Side-chain substitutions in a minibinder for sulfopyruvate decarboxylase

The target is sulfopyruvate decarboxylase from the Terrabacteria group.

Target sequence: MTVTEHEQSQPTAELPPYAVAFVDALRQANVTLVGTLPESLLKSVYVGIDRAEDIRLVRVSNEADLPGLVAGAYLGGKRALMITENSGLRQACEPIARLAFAHHVPLVMVVSYRGDFGEPNWWGHNHSQVMGPLLDALRIPYRIVDRIDQLASSVEKAFLHADASQWPVCLVMTGECIEGGVA

Starting binder sequence: GFNEADLADIEEIKDKYRTYFPSLSDDEIESMVDRAFKRYGKKAINIMKSLSFETLLAMLAGIAGL

This is the structural model for those sequences.
């Protein structure tokens, strides 16, 4: 437990294992752009992405801007994904539907799972209650990611699935993934 | 190949970059727009023509990588 301040010259902020693994998963999948409207459940992920010089984090003021941004990166020849709280799917519904149904654009989306089973705040419950039915109505396949060791394969498979189907896909990051991190 | 209407649509996109992304140089705009349209052809034109103004601006930002 010995770290000398002199030898390191600068303090380093530690990230939780799940955030380190998430950034590693992005790098392994060659993701170079991430769009987000930041939210508290994945705060450490955004810090980790900001530190990664090879990944650009673009912050928007409205989740409805995220599908266009990511679709633009796709047209620019890059792997990009969007991250928001699961409630942001409701806000982004129109551009997602237009890009999917009219144009068959492969969008990779990651959402945090507000209102998961055991959520103590009653006002968050509708986020999870609406999420599944909404993704089904939009015909968007999604996968629950509840372990850190699933992150790298899940991100790569999301891009492969979206590319093969020319269709959006969604990854849902649970509290178990965030809380049960393994280094 | 692009017809005259397609070329006009592409020039309109370049004009939107000049108006709404003034930090981009003319060379940067020409290069990235030409690459996107050479890679995806008329699909890119059709997508951009169908989008709301706000979604189009977000897409242009995504192409540029902000």
């Amino acid at each position: 437990m010995t770290v000398t301040e002199h030898e390191q010259s600068q303090p380093t902020a530690e990230l939780p294992p799940y955030a380190v693994a998430f950034v590693d998963a992005l790098r392994q999948a060659n993701v170079t752009l991430v769009g987000t409207l930041p939210e508290s459940l994945l705060k450490s992920v955004y810090v980790g992405i900001d530190r990664a010089e090879d990944i650009r984090l673009v912050r928007v003021s409205n989740e409805a801007d995220l599908p266009g941004l990511v679709a633009g990166a796709y047209l620019g020849g890059k792997r990009a994904l969007m991250i928001t709280e699961n409630s942001g799917l409701r806000q982004a519904c129109e551009p997602i539907a237009r890009l999917a149904f009219a144009h068959h654009v492969p969008l990779v989306m990651v959402v945090s799972y507000r209102g998961d089973f055991g959520e103590p705040n009653w006002w968050g419950h509708n986020h999870s209650q609406v999420m599944g039915p909404l993704l089904d109505a939009l015909r968007i396949p999604y996968r629950i990611v509840d372990r850190i060791d699933q992150l790298a394969s899940s991100v790569e498979k999301a891009f492969l699935h979206a590319d093969a189907s020319q269709w959006p896909v969604c990854l849902v990051m649970t509290g178990e993934c965030i809380e049960g991190g393994v280094a | 190949g692009f017809n005259e209407a397609d070329l006009a649509d592409i020039e309109e996109i370049k004009d939107k970059y000049r108006t709404y992304f003034p930090s981009l140089s003319d060379d940067e705009i020409e290069s990235m727009v030409d690459r996107a349209f050479k890679r995806y052809g008329k699909k890119a034109i059709n997508i951009m023509k169908s989008l709301s103004f706000e979604t189009l601006l977000a897409m242009l930002a995504g192409i540029a990588g902000l």

Nothing here was measured: every structure and every effect on binding is a computed prediction.

Q: The starting binder is the first parent, the best design so far against which a step is judged. Its Ile47, in helix 3, rests against target His103. What does Ile47→Tyr do?

A: It is predicted to diminish binding sharply. The binder can no longer be placed on the target with confidence, so there are no new contacts to inspect. The aromatic ring may be too large for the space beside His103. Ile47 stays.

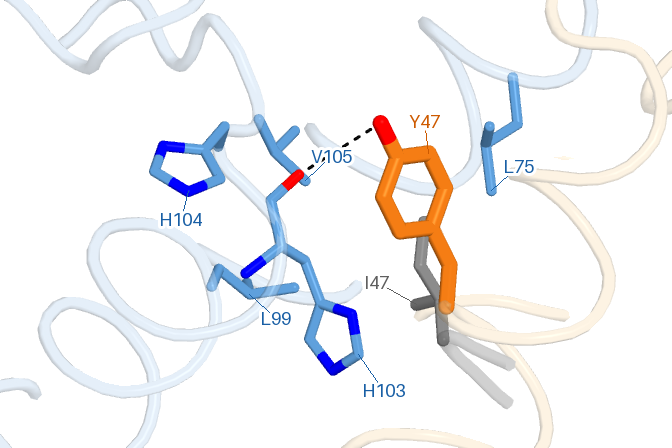
Binder Ile47→Tyr, with the old side chain in gray, the new one in orange, and target residues including Leu99, His103 and His104 in blue. Each close-up shows one of several predicted models, with close polar atoms joined by dashes; some don't hold up in repeat predictions, and the text doesn't count them.

Q: Binder Glu54, in helix 4, only grazes target Asp65. What comes of reversing its charge with Glu54→Arg?

A: Predicted binding is essentially unchanged. Arg54 lies against Asp65 and forms a salt bridge with it, but the cost of stripping water from both charges may cancel the gain. The parent keeps Glu54.

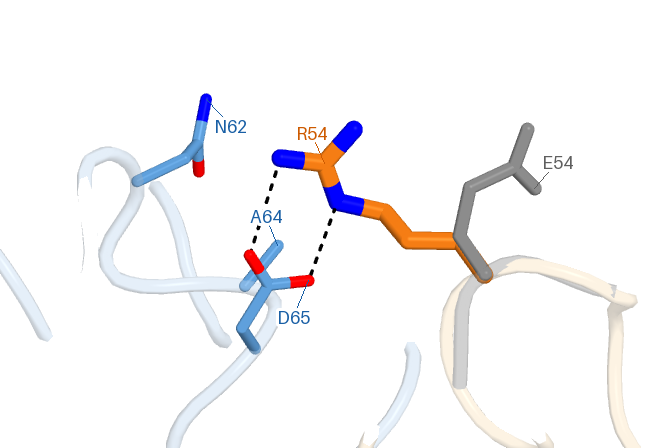
Binder Glu54→Arg beside target Asn62, Ala64 and Asp65.

Q: Ile63, also in binder helix 4, sits against Gly72 and Leu75 on a target helix. How does Ile63→Asn fare?

A: The calculation strongly disfavors it. Asn63 still meets Gly72 and hydrogen-bonds to its backbone, but gives up Leu75. Elsewhere, binder Lys43 gains hydrogen bonds while binder Leu66 loses its backbone bond to target Arg56. Polar bonds seem a poor replacement for nonpolar contact on this patch, and Ile63 is retained.

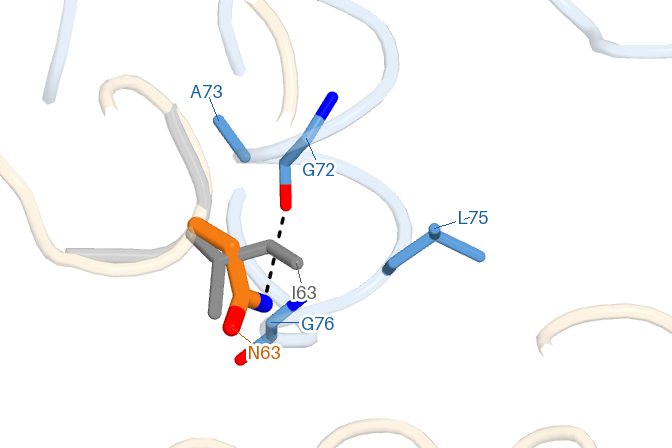
Binder Ile63→Asn with target Gly72, Ala73, Leu75 and Gly76.

Q: Binder Gly62, in helix 4, brushes target Leu33, Leu69, Gly72 and Ala73. What happens with Gly62→Thr?

A: This step is predicted to diminish binding greatly, and no reliable complex emerges. Glycine probably lets the helix approach the target more closely than a branched side chain allows. The substitution is dropped.

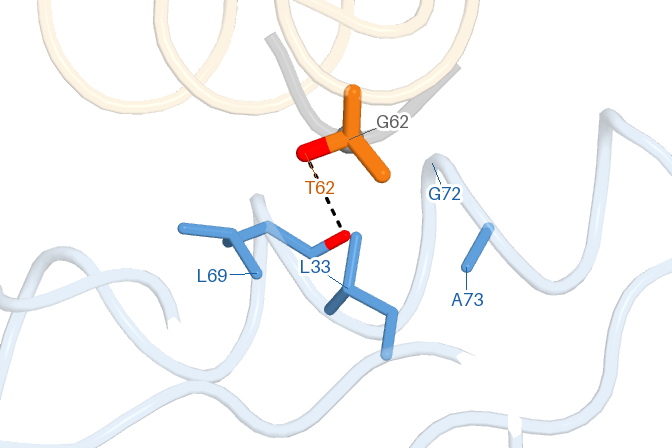
Binder Gly62→Thr among target Leu33, Leu69, Gly72 and Ala73.

Q: Lys43, in binder helix 3, makes glancing contact with target Tyr74, His103, His104 and Gln166. What is the effect of Lys43→Leu?

A: It is disfavored by the calculation. Leu43 has no lasting contact with the target, and hydrogen bonds are lost from binder Tyr40 to target Tyr74 and from binder Ser50 to target Arg98. Leucine may be too short for this site, and its side chain cannot donate a hydrogen bond. The parent stands.

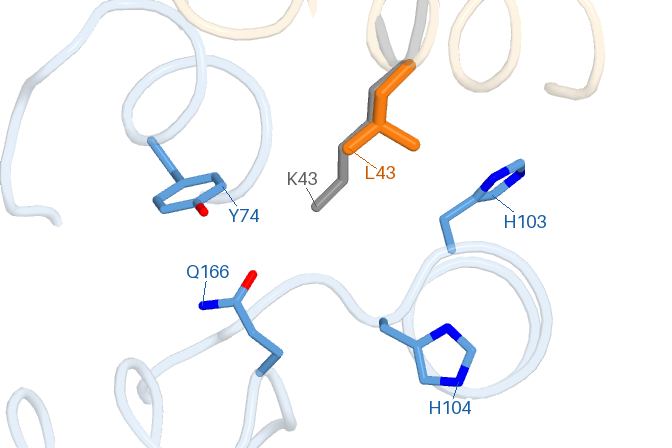
Binder Lys43→Leu near target Tyr74, His103, His104 and Gln166.

Q: Binder Ala58, in helix 4, nestles against target Asp65 and Gly68. How does the larger side chain of Ala58→Leu compare?

A: Leucine is predicted to diminish binding. It touches target Asp65 and Leu69, leaving Gly68. Some hydrogen bonds appear elsewhere, but the backbones of binder Ser50 and Gly65 lose theirs to target Arg98 and Arg56, respectively. The extra bulk likely shifts the binder. Ala58 remains.

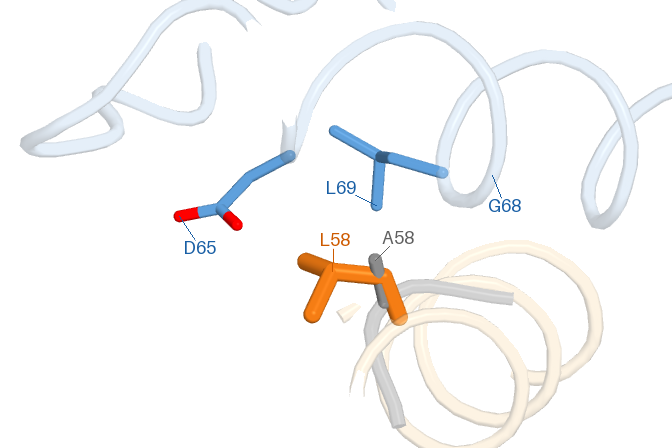
Binder Ala58→Leu with target Asp65, Gly68 and Leu69.

Q: Tyr40, in binder helix 2, leans on target Tyr74 and Leu75 and hydrogen-bonds to the Tyr74 backbone. What does Tyr40→His bring?

A: It is predicted to boost binding, and this design becomes the parent. His40 touches both residues without that hydrogen bond, while binder Lys43 gains one to the backbone of target His104. A smaller ring may let the neighboring helix settle better, though the contacts give no firm explanation.

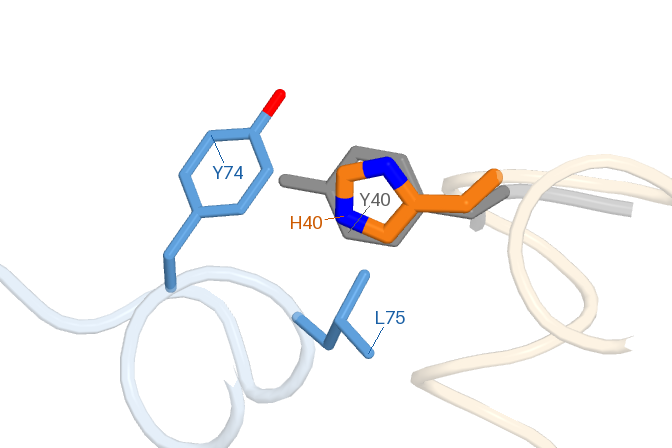
Binder Tyr40→His beside target Tyr74 and Leu75.

Q: In the His40 parent, binder Glu54 still only skims target Asp65. How does Glu54→Arg do in this setting?

A: The calculation is indifferent. Arg54 reaches target Asn62 and forms a salt bridge with Asp65, yet these contacts apparently repay no more than their cost. The substitution is not carried forward.

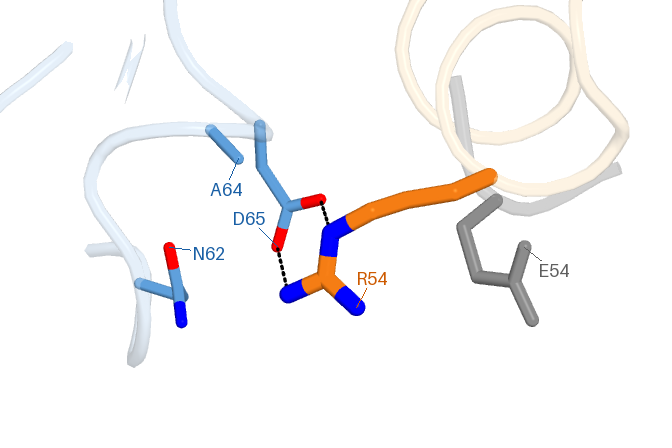
Binder Glu54→Arg with target Asn62, Ala64 and Asp65.

Q: Binder Gly62 now lies just within reach of target Leu69, Gly72 and Ala73. What follows from Gly62→Glu?

A: Glutamate is heavily disfavored by the calculation, which finds no trustworthy placement for the binder. Since neutral threonine does the same, lack of room is a simpler explanation than charge. Gly62 is kept.

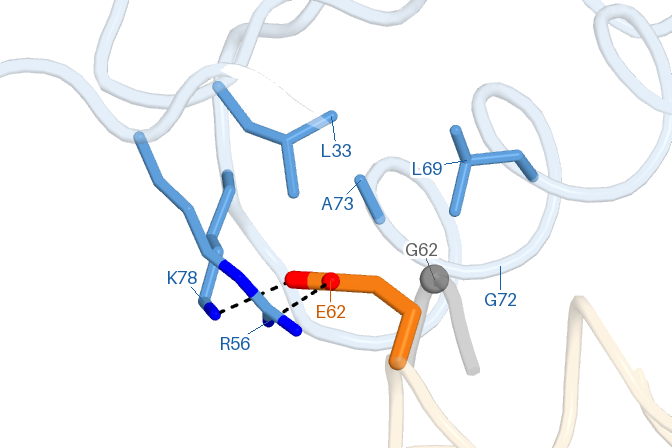
Binder Gly62→Glu amid target residues including Arg56, Leu69, Gly72 and Ala73.

Q: Met59, in binder helix 4, covers target Gly68, Ala71, Gly72 and Leu75. What about Met59→Leu?

A: Binding is predicted to stay about level. Leu59 covers the same residues. Binder Ala44 and Ile63 pick up contact with target Leu75, and binder His40 bonds to the backbone of target Tyr74. Either nonpolar side chain seems to suit this helix face, and the parent keeps Met59.

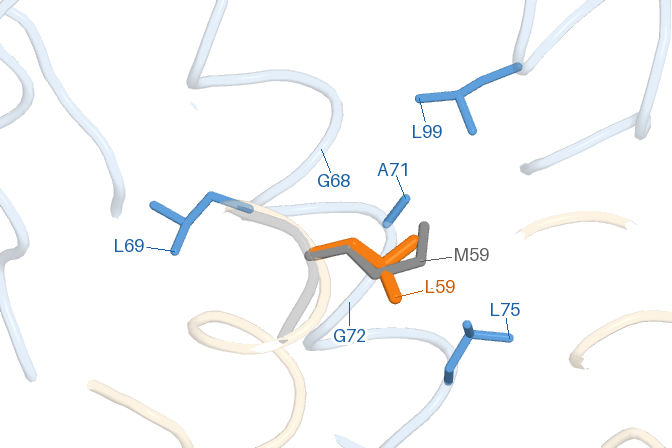
Binder Met59→Leu with target residues including Gly68, Ala71, Gly72 and Leu75.

Q: In the current parent, binder Ile63 rests on target Gly72. What does Ile63→Tyr change?

A: The substitution is predicted to diminish binding. Tyr63 spreads over target Gly72, Leu75 and Gly76, and binder Arg39 bonds to the Gly76 backbone. However, binder His40 loses target Tyr74, and binder Lys43 loses its bonds to the backbones of target His103 and His104. Fitting the ring may pull that part of the interface out of position. Ile63 stays.

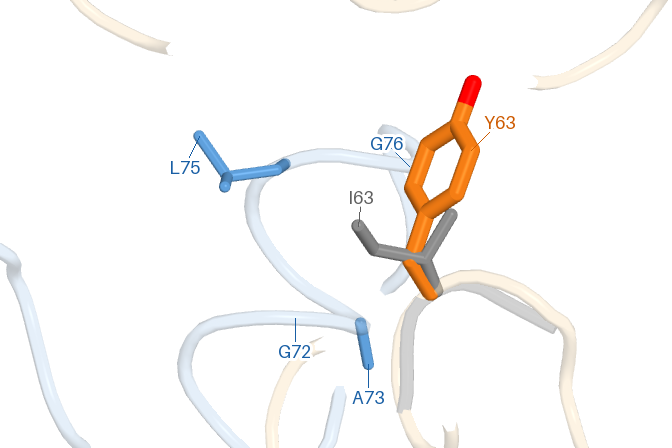
Binder Ile63→Tyr beside target Gly72, Ala73, Leu75 and Gly76.

Q: Binder Ala58 still meets target Asp65 and Gly68. How does Ala58→Leu fare in the His40 parent?

A: Here the calculation disfavors it strongly. Leu58 again trades target Gly68 for Leu69. Despite new contacts around target Tyr74 and Leu75, hydrogen bonds vanish from binder Lys43 to target His103 and from binder Ser50 to target Arg98. Both attempts suggest a tight space, and alanine is retained.

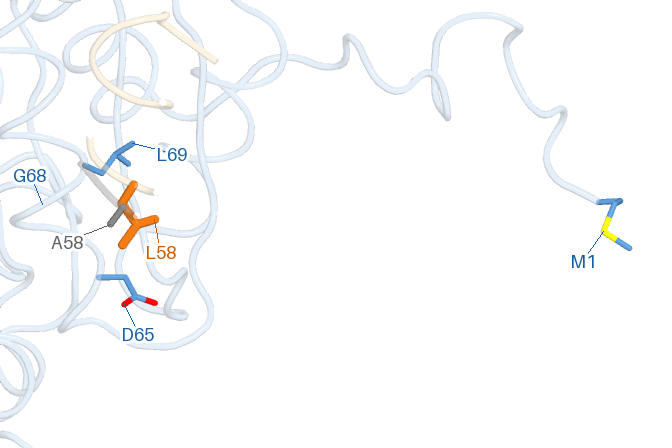
Binder Ala58→Leu with target residues including Asp65, Gly68 and Leu69.

Q: The parent's Lys43 hydrogen-bonds to the backbones of target His103 and His104. What is the result of Lys43→Trp?

A: Tryptophan is favored by the calculation and joins His40 in a new parent. Trp43 keeps a bond to the His103 backbone and lies against target Tyr74, Leu75 and Val105, although binder Met59 loses target Gly68. Unlike leucine, the indole ring offers both a broad nonpolar face and a hydrogen-bond donor, which probably explains the difference.

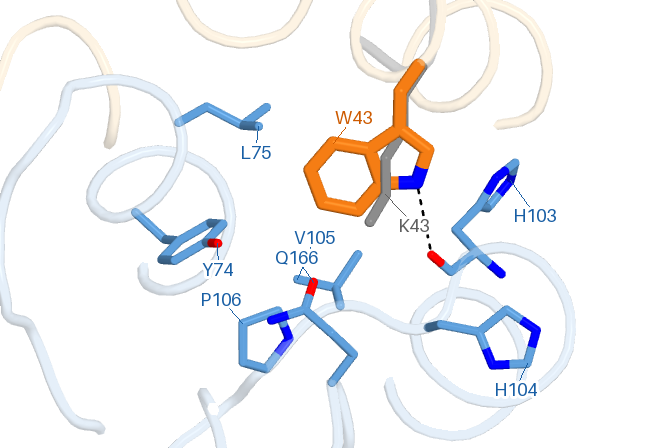
Binder Lys43→Trp among target residues including Tyr74, Leu75, His103 and Val105.

Q: Ala36, in binder helix 2, scarcely reaches target Leu75. What happens with Ala36→Val?

A: This step is predicted to boost binding, so Val36 enters the parent. Valine makes fuller contact with Leu75, while binder His40 loses touch with target Tyr74. The added methyl groups plausibly fill a gap and shield more of the leucine from water.

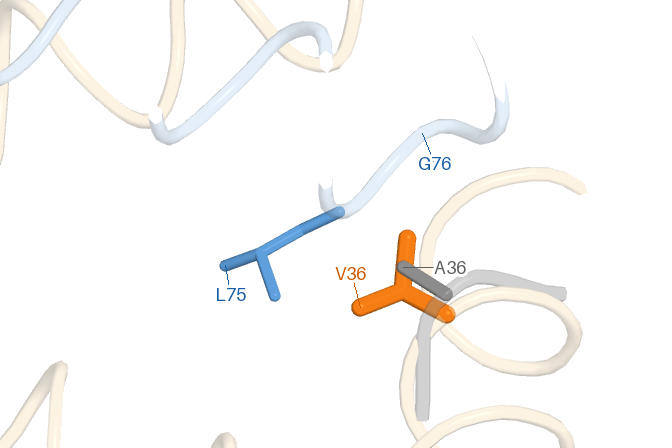
Binder Ala36→Val next to target Leu75 and Gly76.

Q: With Val36, His40 and Trp43 in the binder, its Glu54 has no persistent target contact. What does Glu54→Arg do here?

A: It is neither favored nor disfavored by the calculation. Arg54 again touches target Asn62 and pairs with Asp65, which suggests that this salt bridge adds little. The parent is unchanged.

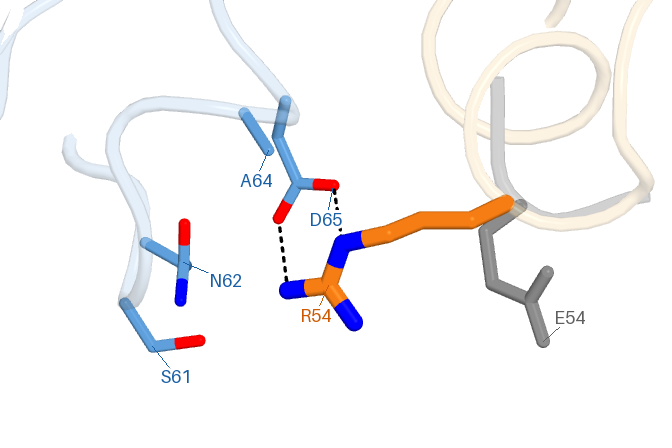
Binder Glu54→Arg near target Ser61, Asn62, Ala64 and Asp65.

The best design overall carries Tyr40→His, Lys43→Trp and Ala36→Val. Together they are predicted to boost binding greatly over the start, and the interface is modelled with confidence.

Final binder sequence: GFNEADLADIEEIKDKYRTYFPSLSDDEIESMVDRVFKRHGKWAINIMKSLSFETLLAMLAGIAGL

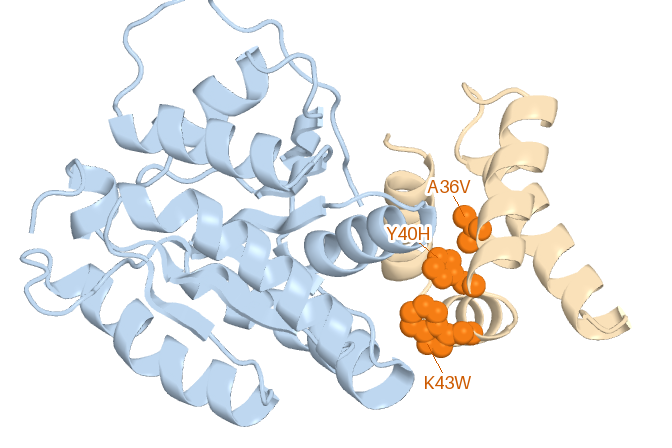
The whole final complex, with the target in pale blue, the binder in pale orange and the side chains that differ from the start as orange spheres.

The predictions favor a binder that surrounds target Leu75, here with Val36, His40, Trp43 and Met59. Binder position 36 prefers valine to alanine, position 40 prefers histidine to tyrosine, and position 43 does best with a large ring that can also hydrogen-bond to the backbone of target His103. Binder Ile47 and Ser50 also engage His103, while the backbones of binder Ser50 and Gly65 bond to target Arg98 and Arg56, respectively.

Along the target helix bearing Gly68 and Gly72, the predictions favor a close, nonpolar fit: alanine at binder position 58, methionine or leucine at 59, glycine at 62 and isoleucine at 63. They disfavor added bulk at 47, 58 and 62, leucine at 43, and asparagine or tyrosine at 63. A salt bridge from binder position 54 to target Asp65 forms readily but brings no predicted gain.